Redesigning a minibinder for an SRPBCC domain protein

The target is an SRPBCC domain-containing protein from Alphaproteobacteria, and the sequence used here may be one domain of it. The binding site spans a short helical stretch, the exposed edge of a beta strand and nearby loops.

The target sequence: MTAPAPVAPSLTLKRRIKAPPEKVFAAWTQPQLMRQWFAPAHAATLEVDCDLRIGGRYRVLMHVEDDGRDHEASGVYREIVPHERLVFTWTWLNRPEEGETLVTLHFRPDDGHTLFTLTHERFASEQLRDEHSNGWSGALDKLVQVSEA

The starting design, an 85-residue minibinder: MKKKKIEYIIAIFKYKGEYSLYWGSPENGIRMRMIKSKEELEKFIKEIKKRLKKKYGKNIKITVREFDDAEEQYKLVMELLEKNR

A model of the two together, with the target as the first chain:
């Protein structure tokens, strides 16, 4: 009998957004919307460059006030199901040693609104998971504002 | 053997002094980027056209469309993504 392999840390964040799934999904796939929200609370999105196809690569450049540094996220789209589901990998180009992680988004209709779920998994450590949870929480608060506007 | 021209689209929407840009084709996928000024946009489109003409010669048709409405620009993108499924 063999013990199961340890499960890599993961996070799940949920938001009930007062907008239809089409509008929330658009906020992840329109450059002028991503520019407004796709960074932690005290950070600014500087650049957005996305190849919107399965196997296509995306890149988002952010400036984080806390450390005064630029952070660059990049990855590959694994699934694109318009208005329902988006799956992509995540790597920090400025910290490649942290490894590749996986982000899964669900856009579930909920009485004219959206029950939005973000799952981010395969973190190398609980500390990295917790840091991303904090960053995502701030970014998702902005996503709600942009989607409901 | 002569092949049909590749139809390539550059779709532009001006937003608060910046430009929301999509470019690509159903066969090659759709890229998107936020461009910070008209000067940078013109340079970027010129470079896209130069690379495409070098790669495809006269076998490419490039259409540049400006949109007044972000939803119409986005609708084009979603239609192209569906064709590329």
């Amino acid at each position: 009998m063999t013990a199961p392999a340890p499960v890599a840390p993961s996070l799940t964040l949920k938001r009930r957004i007062k907008a239809p799934p089409e509008k929330v999904f658009a906020a992840w796939t329109q450059p002028q919307l991503m520019r407004q929200w796709f960074a932690p609370a005290h950070a600014a999105t500087l650049e957005v460059d996305c190849d919107l196809r399965i196997g296509g690569r995306y890149r988002v450049l952010m400036h984080v006030e806390d450390d005064g540094r630029d952070h660059e996220a990049s990855g590959v789209y694994r699934e694109i199901v318009p208005h329902e589901r988006l799956v992509f990998t995540w790597t920090w180009l400025n910290r490649p040693e942290e490894g590749e992680t996986l982000v899964t988004l669900h856009f579930r209709p909920d009485d004219g609104h959206t029950l939005f779920t973000l799952t981010h998994e395969r973190f190398a450590s609980e500390q990295l998971r917790d840091e991303h949870s904090n960053g995502w929480s701030g970014a998702l608060d902005k996503l709600v504002q942009v989607s409901e506007a | 053997m002569k092949k049909k021209k590749i139809e390539y689209i550059i779709a532009i929407f001006k937003y608060k002094g910046e430009y929301s840009l999509y470019w690509g084709s159903p066969e090659n996928g759709i890229r998107m980027r936020m461009i910070k000024s008209k000067e940078e946009l013109e340079k970027f489109i010129k470079e896209i056209k130069k690379r495409l003409k070098k790669k495809y010669g006269k076998n490419i048709k490039i259409t540049v469309r400006e949109f007044d409405d972000a939803e119409e620009q986005y609708k084009l993108v979603m239609e192209l993504l569906e064709k590329n499924r």

The structures and outcomes described here are plausible predictions from a structural model, and none has been checked by experiment.

At the start, the binder's third strand makes backbone hydrogen bonds with the target's Cys50 and Leu52. The rest of its sheet faces the target's helical stretch around Pro31 and Gln32, while its second helix reaches the target's Ala26, Thr29, Gln30 and Leu52. This design is the current lead until a mutant scores above it. All substitutions are in the binder.

The first mutant, Tyr15Gln/Ser20Asn, brings a large predicted loss. In the lead, Tyr15 on the first strand lies against the target's Gln32 and Gln36 and hydrogen bonds to Gln36, while Ser20 on the second strand hydrogen bonds to Gln32. Both replacements are polar, but glutamine lacks the broad ring and asparagine is bulkier than serine. The model cannot place this mutant reliably, so its new contacts are unknown, and either change could be responsible.

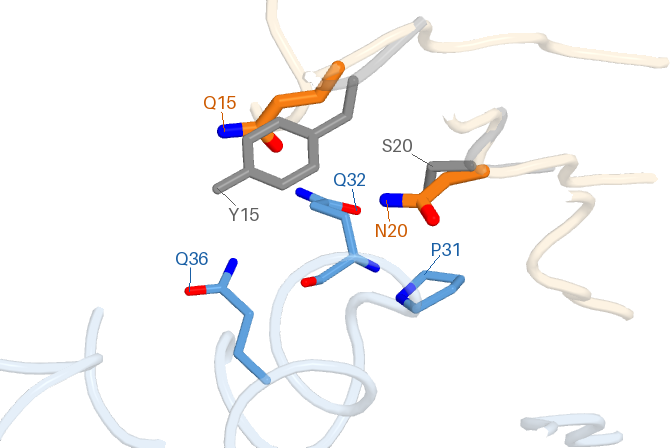
Tyr15Gln/Ser20Asn laid onto the earlier design's pose near Pro31, Gln32 and Gln36, with old side chains in gray, new ones in orange and target residues in blue. Here and below, any dashes link polar atoms that lie close in one sampled model; the discussion ignores those that don't recur across predictions.

Tyr22Pro/Met34Asn scores far below the lead, with no dependable bound structure. Tyr22, on the second strand, normally hydrogen bonds to the backbone of the target's Thr29 and rests on Pro31. The binder's Met34, on the third strand, covers the target's Pro31, Gln32 and Arg35. Proline removes the hydroxyl and tends to disrupt strands, and asparagine offers little nonpolar surface, so the pair probably uncovers Pro31 from two sides.

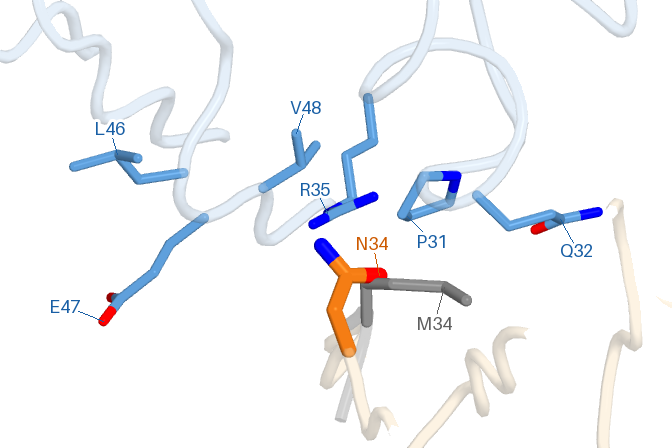
Met34Asn beside the target's Pro31, Gln32 and Arg35.

With Leu81Arg alone, computed binding goes down sharply. Leu81 sits on the second helix and packs against the target's Leu52, a simple hydrophobic pairing. No clear pose emerges with arginine, and the likely reason is that a long, charged side chain suits this nonpolar spot poorly.

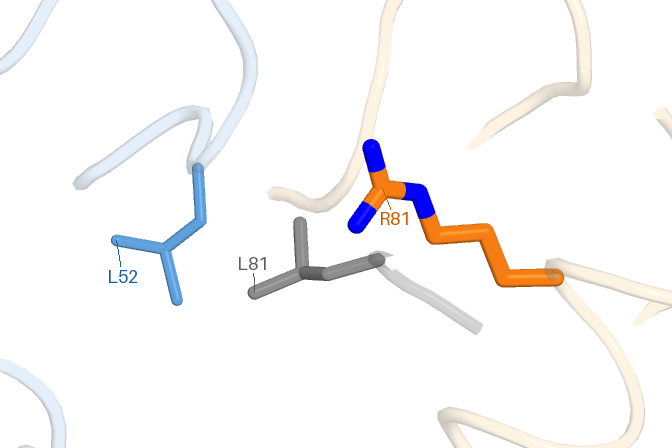
Leu81Arg laid onto the earlier design's pose, next to the target's Leu52.

Arg31Val/Arg33His is expected to be a much weaker binder. Both arginines project from the third strand and form salt bridges with the target's Asp49, and Arg31 also lies against Asp51. Valine is uncharged and histidine mostly neutral, so this acidic edge presumably loses its positive partners. The mutant's position on the target is unresolved.

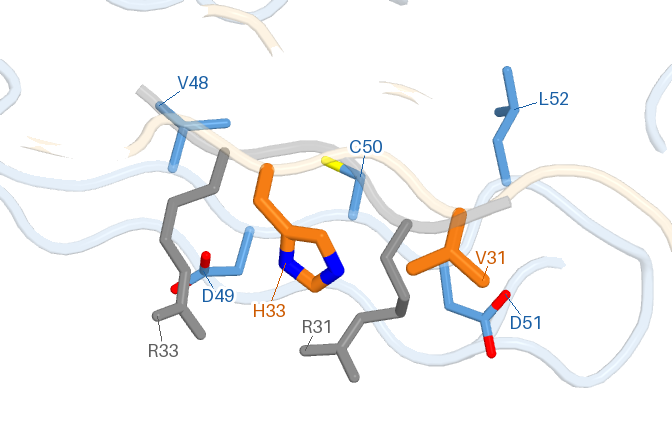
Arg31Val/Arg33His along the target strand carrying Asp49, Cys50 and Asp51.

The predicted effect of Met32Phe/Met78Val is strongly negative, and the docking becomes uncertain. Met32 is central to the third strand: its backbone bonds to the target's Cys50, and it nestles among the target's Thr29, Gln30, Pro31, Met34, Cys50 and Leu52. A rigid ring may not fit where flexible methionine does. Met78 on the second helix only grazes the target's Phe25 and His83, which makes position 32 the likelier cause, though it is not tested alone.

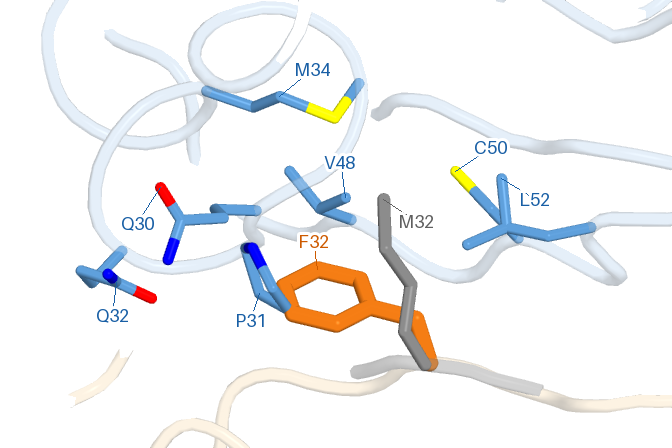
Met32Phe laid onto the earlier design's pose, among the target's Pro31, Met34, Cys50 and Leu52.

For Tyr22His/Leu81Phe, the predicted loss is large and no pose is convincing. Histidine keeps a ring but is probably too short to reproduce the tyrosine's bond to the target's Thr29 backbone. Phenylalanine keeps position 81 hydrophobic, but may crowd the target's Leu52. The two effects cannot be separated.

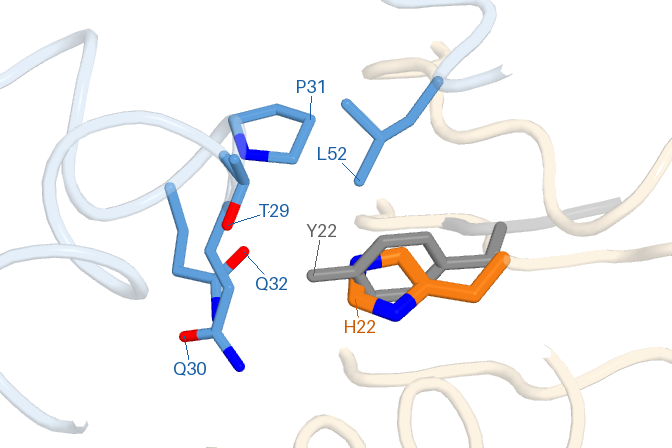
Tyr22His near the target's Thr29, Gln30 and Pro31.

Computed binding also falls steeply with Met34Val/Tyr74His. Tyr74, on the second helix, lies across the target's Ala26, Thr29 and Gln30 and hydrogen bonds to Thr29. Histidine has less reach there, just as valine has less reach than methionine toward the target's Pro31, Gln32 and Arg35. Lost coverage is a reasonable explanation, although there is no trustworthy pose to confirm it.

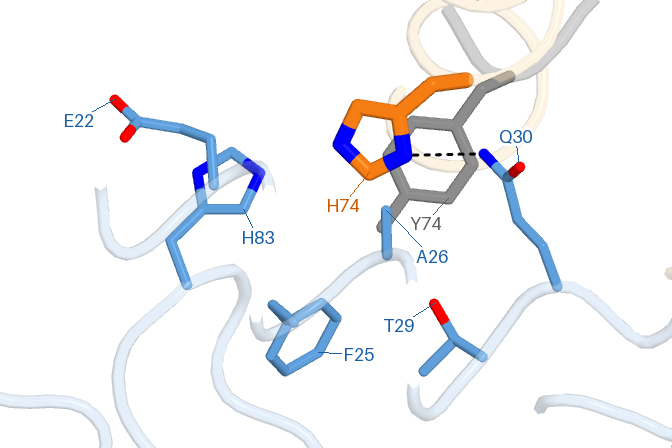
Tyr74His facing the target's Ala26, Thr29 and Gln30.

Phe13Leu gives a predicted gain and becomes the current lead. This first-strand residue only brushes the target's Gln32, before and after. Elsewhere, Tyr22 picks up contact with the target's Gln30, and Met32 loses contact with the target's Met34. The smaller side chain may let the sheet settle differently, but the contacts do not clearly explain the gain.

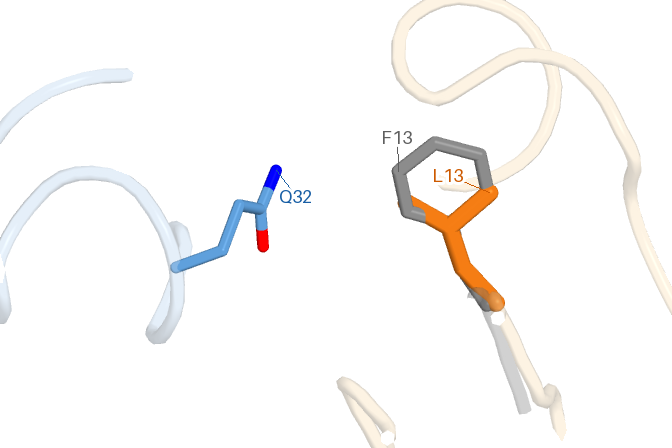
Phe13Leu near the target's Gln32.

Ser20Phe/Arg31Leu scores far below this new lead and cannot be placed with confidence. Phenylalanine puts a large ring where serine sat close against the target's Gln32 and hydrogen bonded to it. Leucine removes the positive charge that lay against the target's Asp51. Crowding, a poorer charge match or both could account for the result.

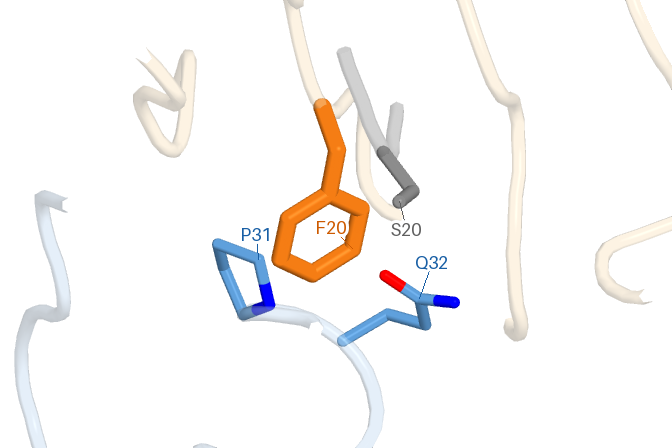
Ser20Phe beside the target's Pro31 and Gln32.

Tyr74Trp/Glu82Asp has a strongly negative predicted effect, again without a settled pose. Tryptophan is wider than tyrosine and lacks its hydroxyl, so it may fit poorly over the target's Ala26, Thr29 and Gln30. Glu82, late in the second helix, has only marginal contact with the target's Pro82 and His83, though aspartate could also weaken that helix.

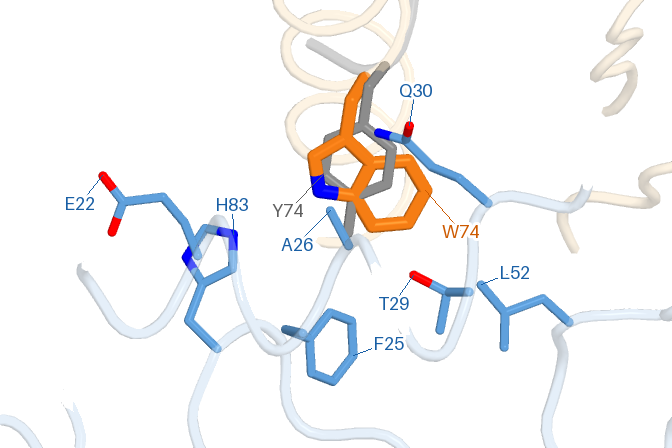
Tyr74Trp against the target's Ala26, Thr29 and Gln30.

Lys55Glu/Ala70Phe is expected to bind far more weakly than the lead. Lys55, on the first helix, has no consistent contact with the target. Ala70, on the second, comes close enough for its backbone to hydrogen bond to the target's Gln30. A bulky ring might block that approach, but with no reliable structure, an effect of the charge reversal cannot be excluded.

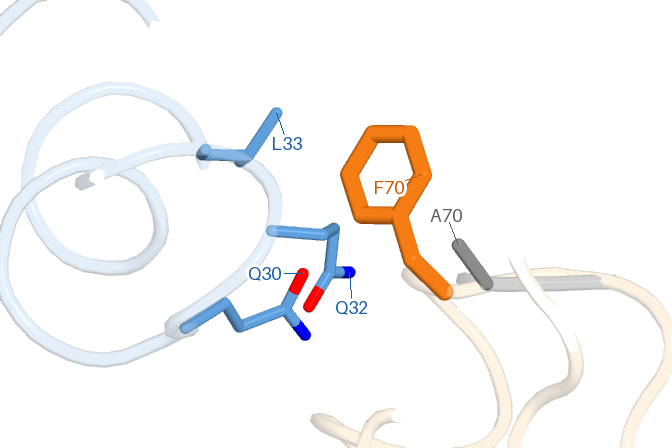
Ala70Phe near the target's Gln30, Gln32 and Leu33.

With Ser20Ala/Arg85Gln, computed binding goes up, and both substitutions are carried forward. Ala20 gives up the hydrogen bond to the target's Gln32 but still packs against it. At the binder's C-terminus, Arg85 only skimmed the target's Ile80 and Pro82, whereas Gln85 hydrogen bonds to the Ile80 backbone. Met32 also adds contact with the target's Gln30. Either substitution may supply the gain, but the serine's hydrogen bond is evidently dispensable here. Taken with the asparagine and phenylalanine mutants, this suggests that small size matters most at position 20.

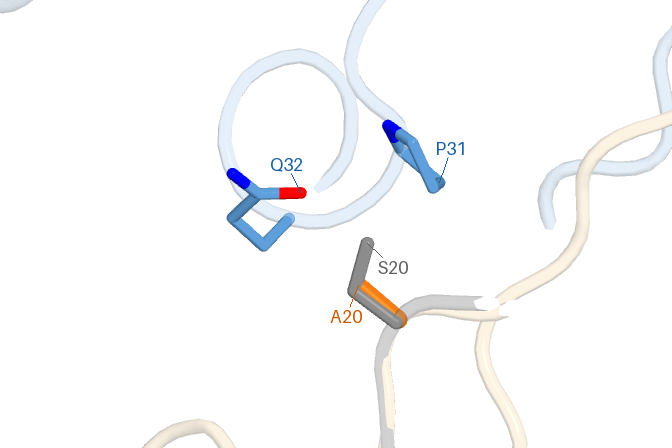
Ser20Ala next to the target's Pro31 and Gln32.

Ile30Val/Met32Ala produces a large predicted loss and no credible pose. The backbones of these third-strand residues bond to the target's Leu52 and Cys50, which the replacements could in principle still do. Alanine, however, cannot fill the space methionine occupies among the target's Thr29, Gln30, Pro31, Met34 and Cys50. With the phenylalanine mutant, this hints that the spot needs a side chain of the right size and shape, though Val30 may contribute too.

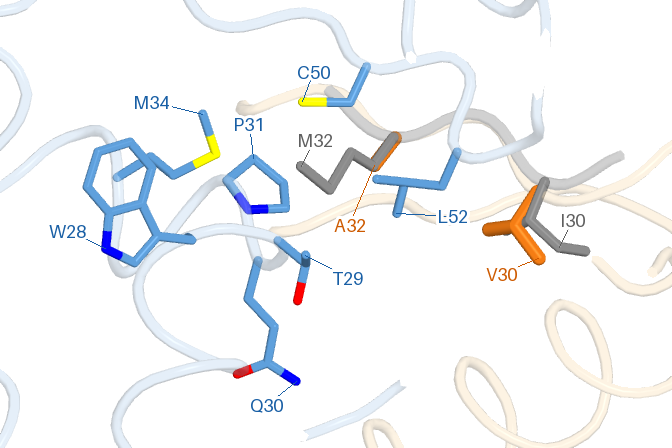
Ile30Val/Met32Ala among the target's Thr29, Pro31, Met34, Cys50 and Leu52.

Leu21Glu/Lys36Met scores well below the lead, a large drop that leaves its placement unclear. Leu21 on the second strand hardly meets the target's Pro31, and Lys36, in a loop, hardly meets Leu46. Such faint contacts do not explain the result. One possibility is that a charge at position 21 disturbs the binder's own packing.

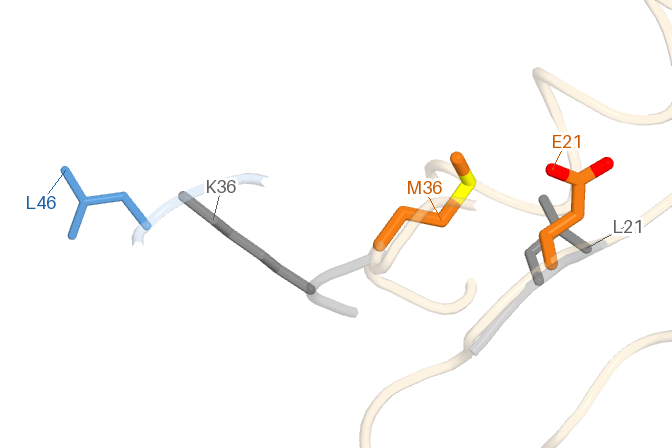
Leu21Glu/Lys36Met, with the target's Leu46.

The predicted effect of Pro26Ala/Glu82Lys is positive, making it the current lead. Loop position 26 has no lasting target contact with either side chain. Lys82 packs against the target's Pro82, which glutamate only grazed. Lysine's longer hydrocarbon stem plausibly suits the proline ring, although a change in the loop could also help.

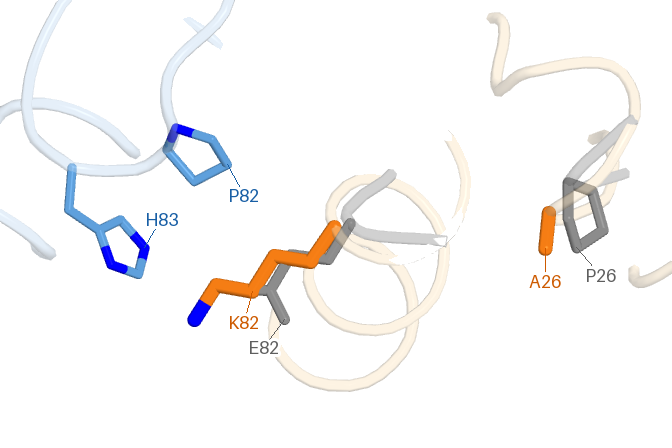
Pro26Ala/Glu82Lys, with the target's Pro82 and His83.

Asn28Leu/Leu81Val is expected to be a stronger binder, and it takes over as the lead. Position 28, on the third strand, remains in faint contact with the target's Arg53. Val81 trades leucine's packing on the target's Leu52 for light contact with Leu52 and Ile80, while Met32 packs against the target's Met34 once more. The contacts offer no clear cause. Since arginine and phenylalanine both appear in losing mutants, position 81 may simply need to stay compact and nonpolar.

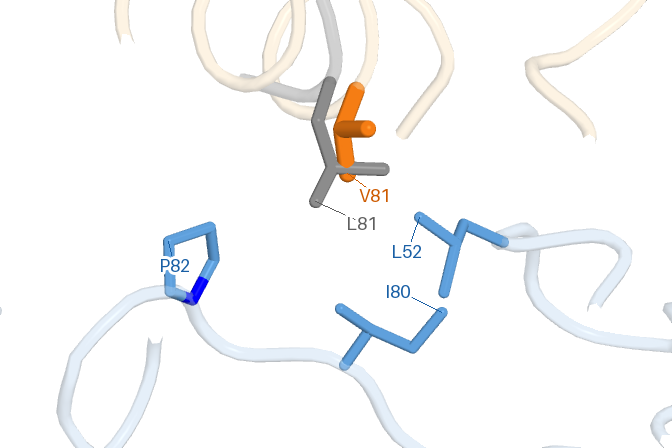
Leu81Val near the target's Leu52, Ile80 and Pro82.

This last lead is the best design overall. It carries Phe13Leu/Ser20Ala/Pro26Ala/Asn28Leu/Leu81Val/Glu82Lys/Arg85Gln, scores far above the starting design and has a confidently predicted interface.

Its sequence: MKKKKIEYIIAILKYKGEYALYWGSAELGIRMRMIKSKEELEKFIKEIKKRLKKKYGKNIKITVREFDDAEEQYKLVMELVKKNQ

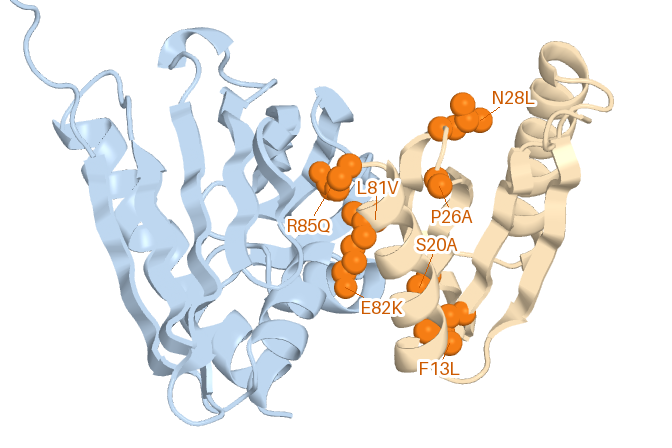
The final complex, with the target in pale blue, the binder in pale orange and side chains that differ from the start as orange spheres.

For this target, the predictions favor a binder that pairs its backbone with the target's Cys50 and Leu52 through positions 32 and 30, with a flexible methionine at 32 filling the neighboring hollow. They favor tyrosines at 22 and 74 to hydrogen bond with the target's Thr29, another at 15 for Gln32 and Gln36, and methionine at 34 to cover Pro31. The charges of the best design complement the target's, with Arg31 and Arg33 facing Asp49 and Glu18 facing Arg35. Most of these preferences rest on paired substitutions or on contacts alone, so their individual weights are uncertain.

The predicted gains come from changes around that center: leucine at 13, a small residue at 20, a compact nonpolar one at 81, lysine at 82 against the target's Pro82 and glutamine at 85 reaching the Ile80 backbone. The predictions argue against arginine at 81 and, less directly, against bulky rings at 20, 32, 70 and 81, shortening either interface methionine, replacing the interface tyrosines or stripping positive charge from the third strand.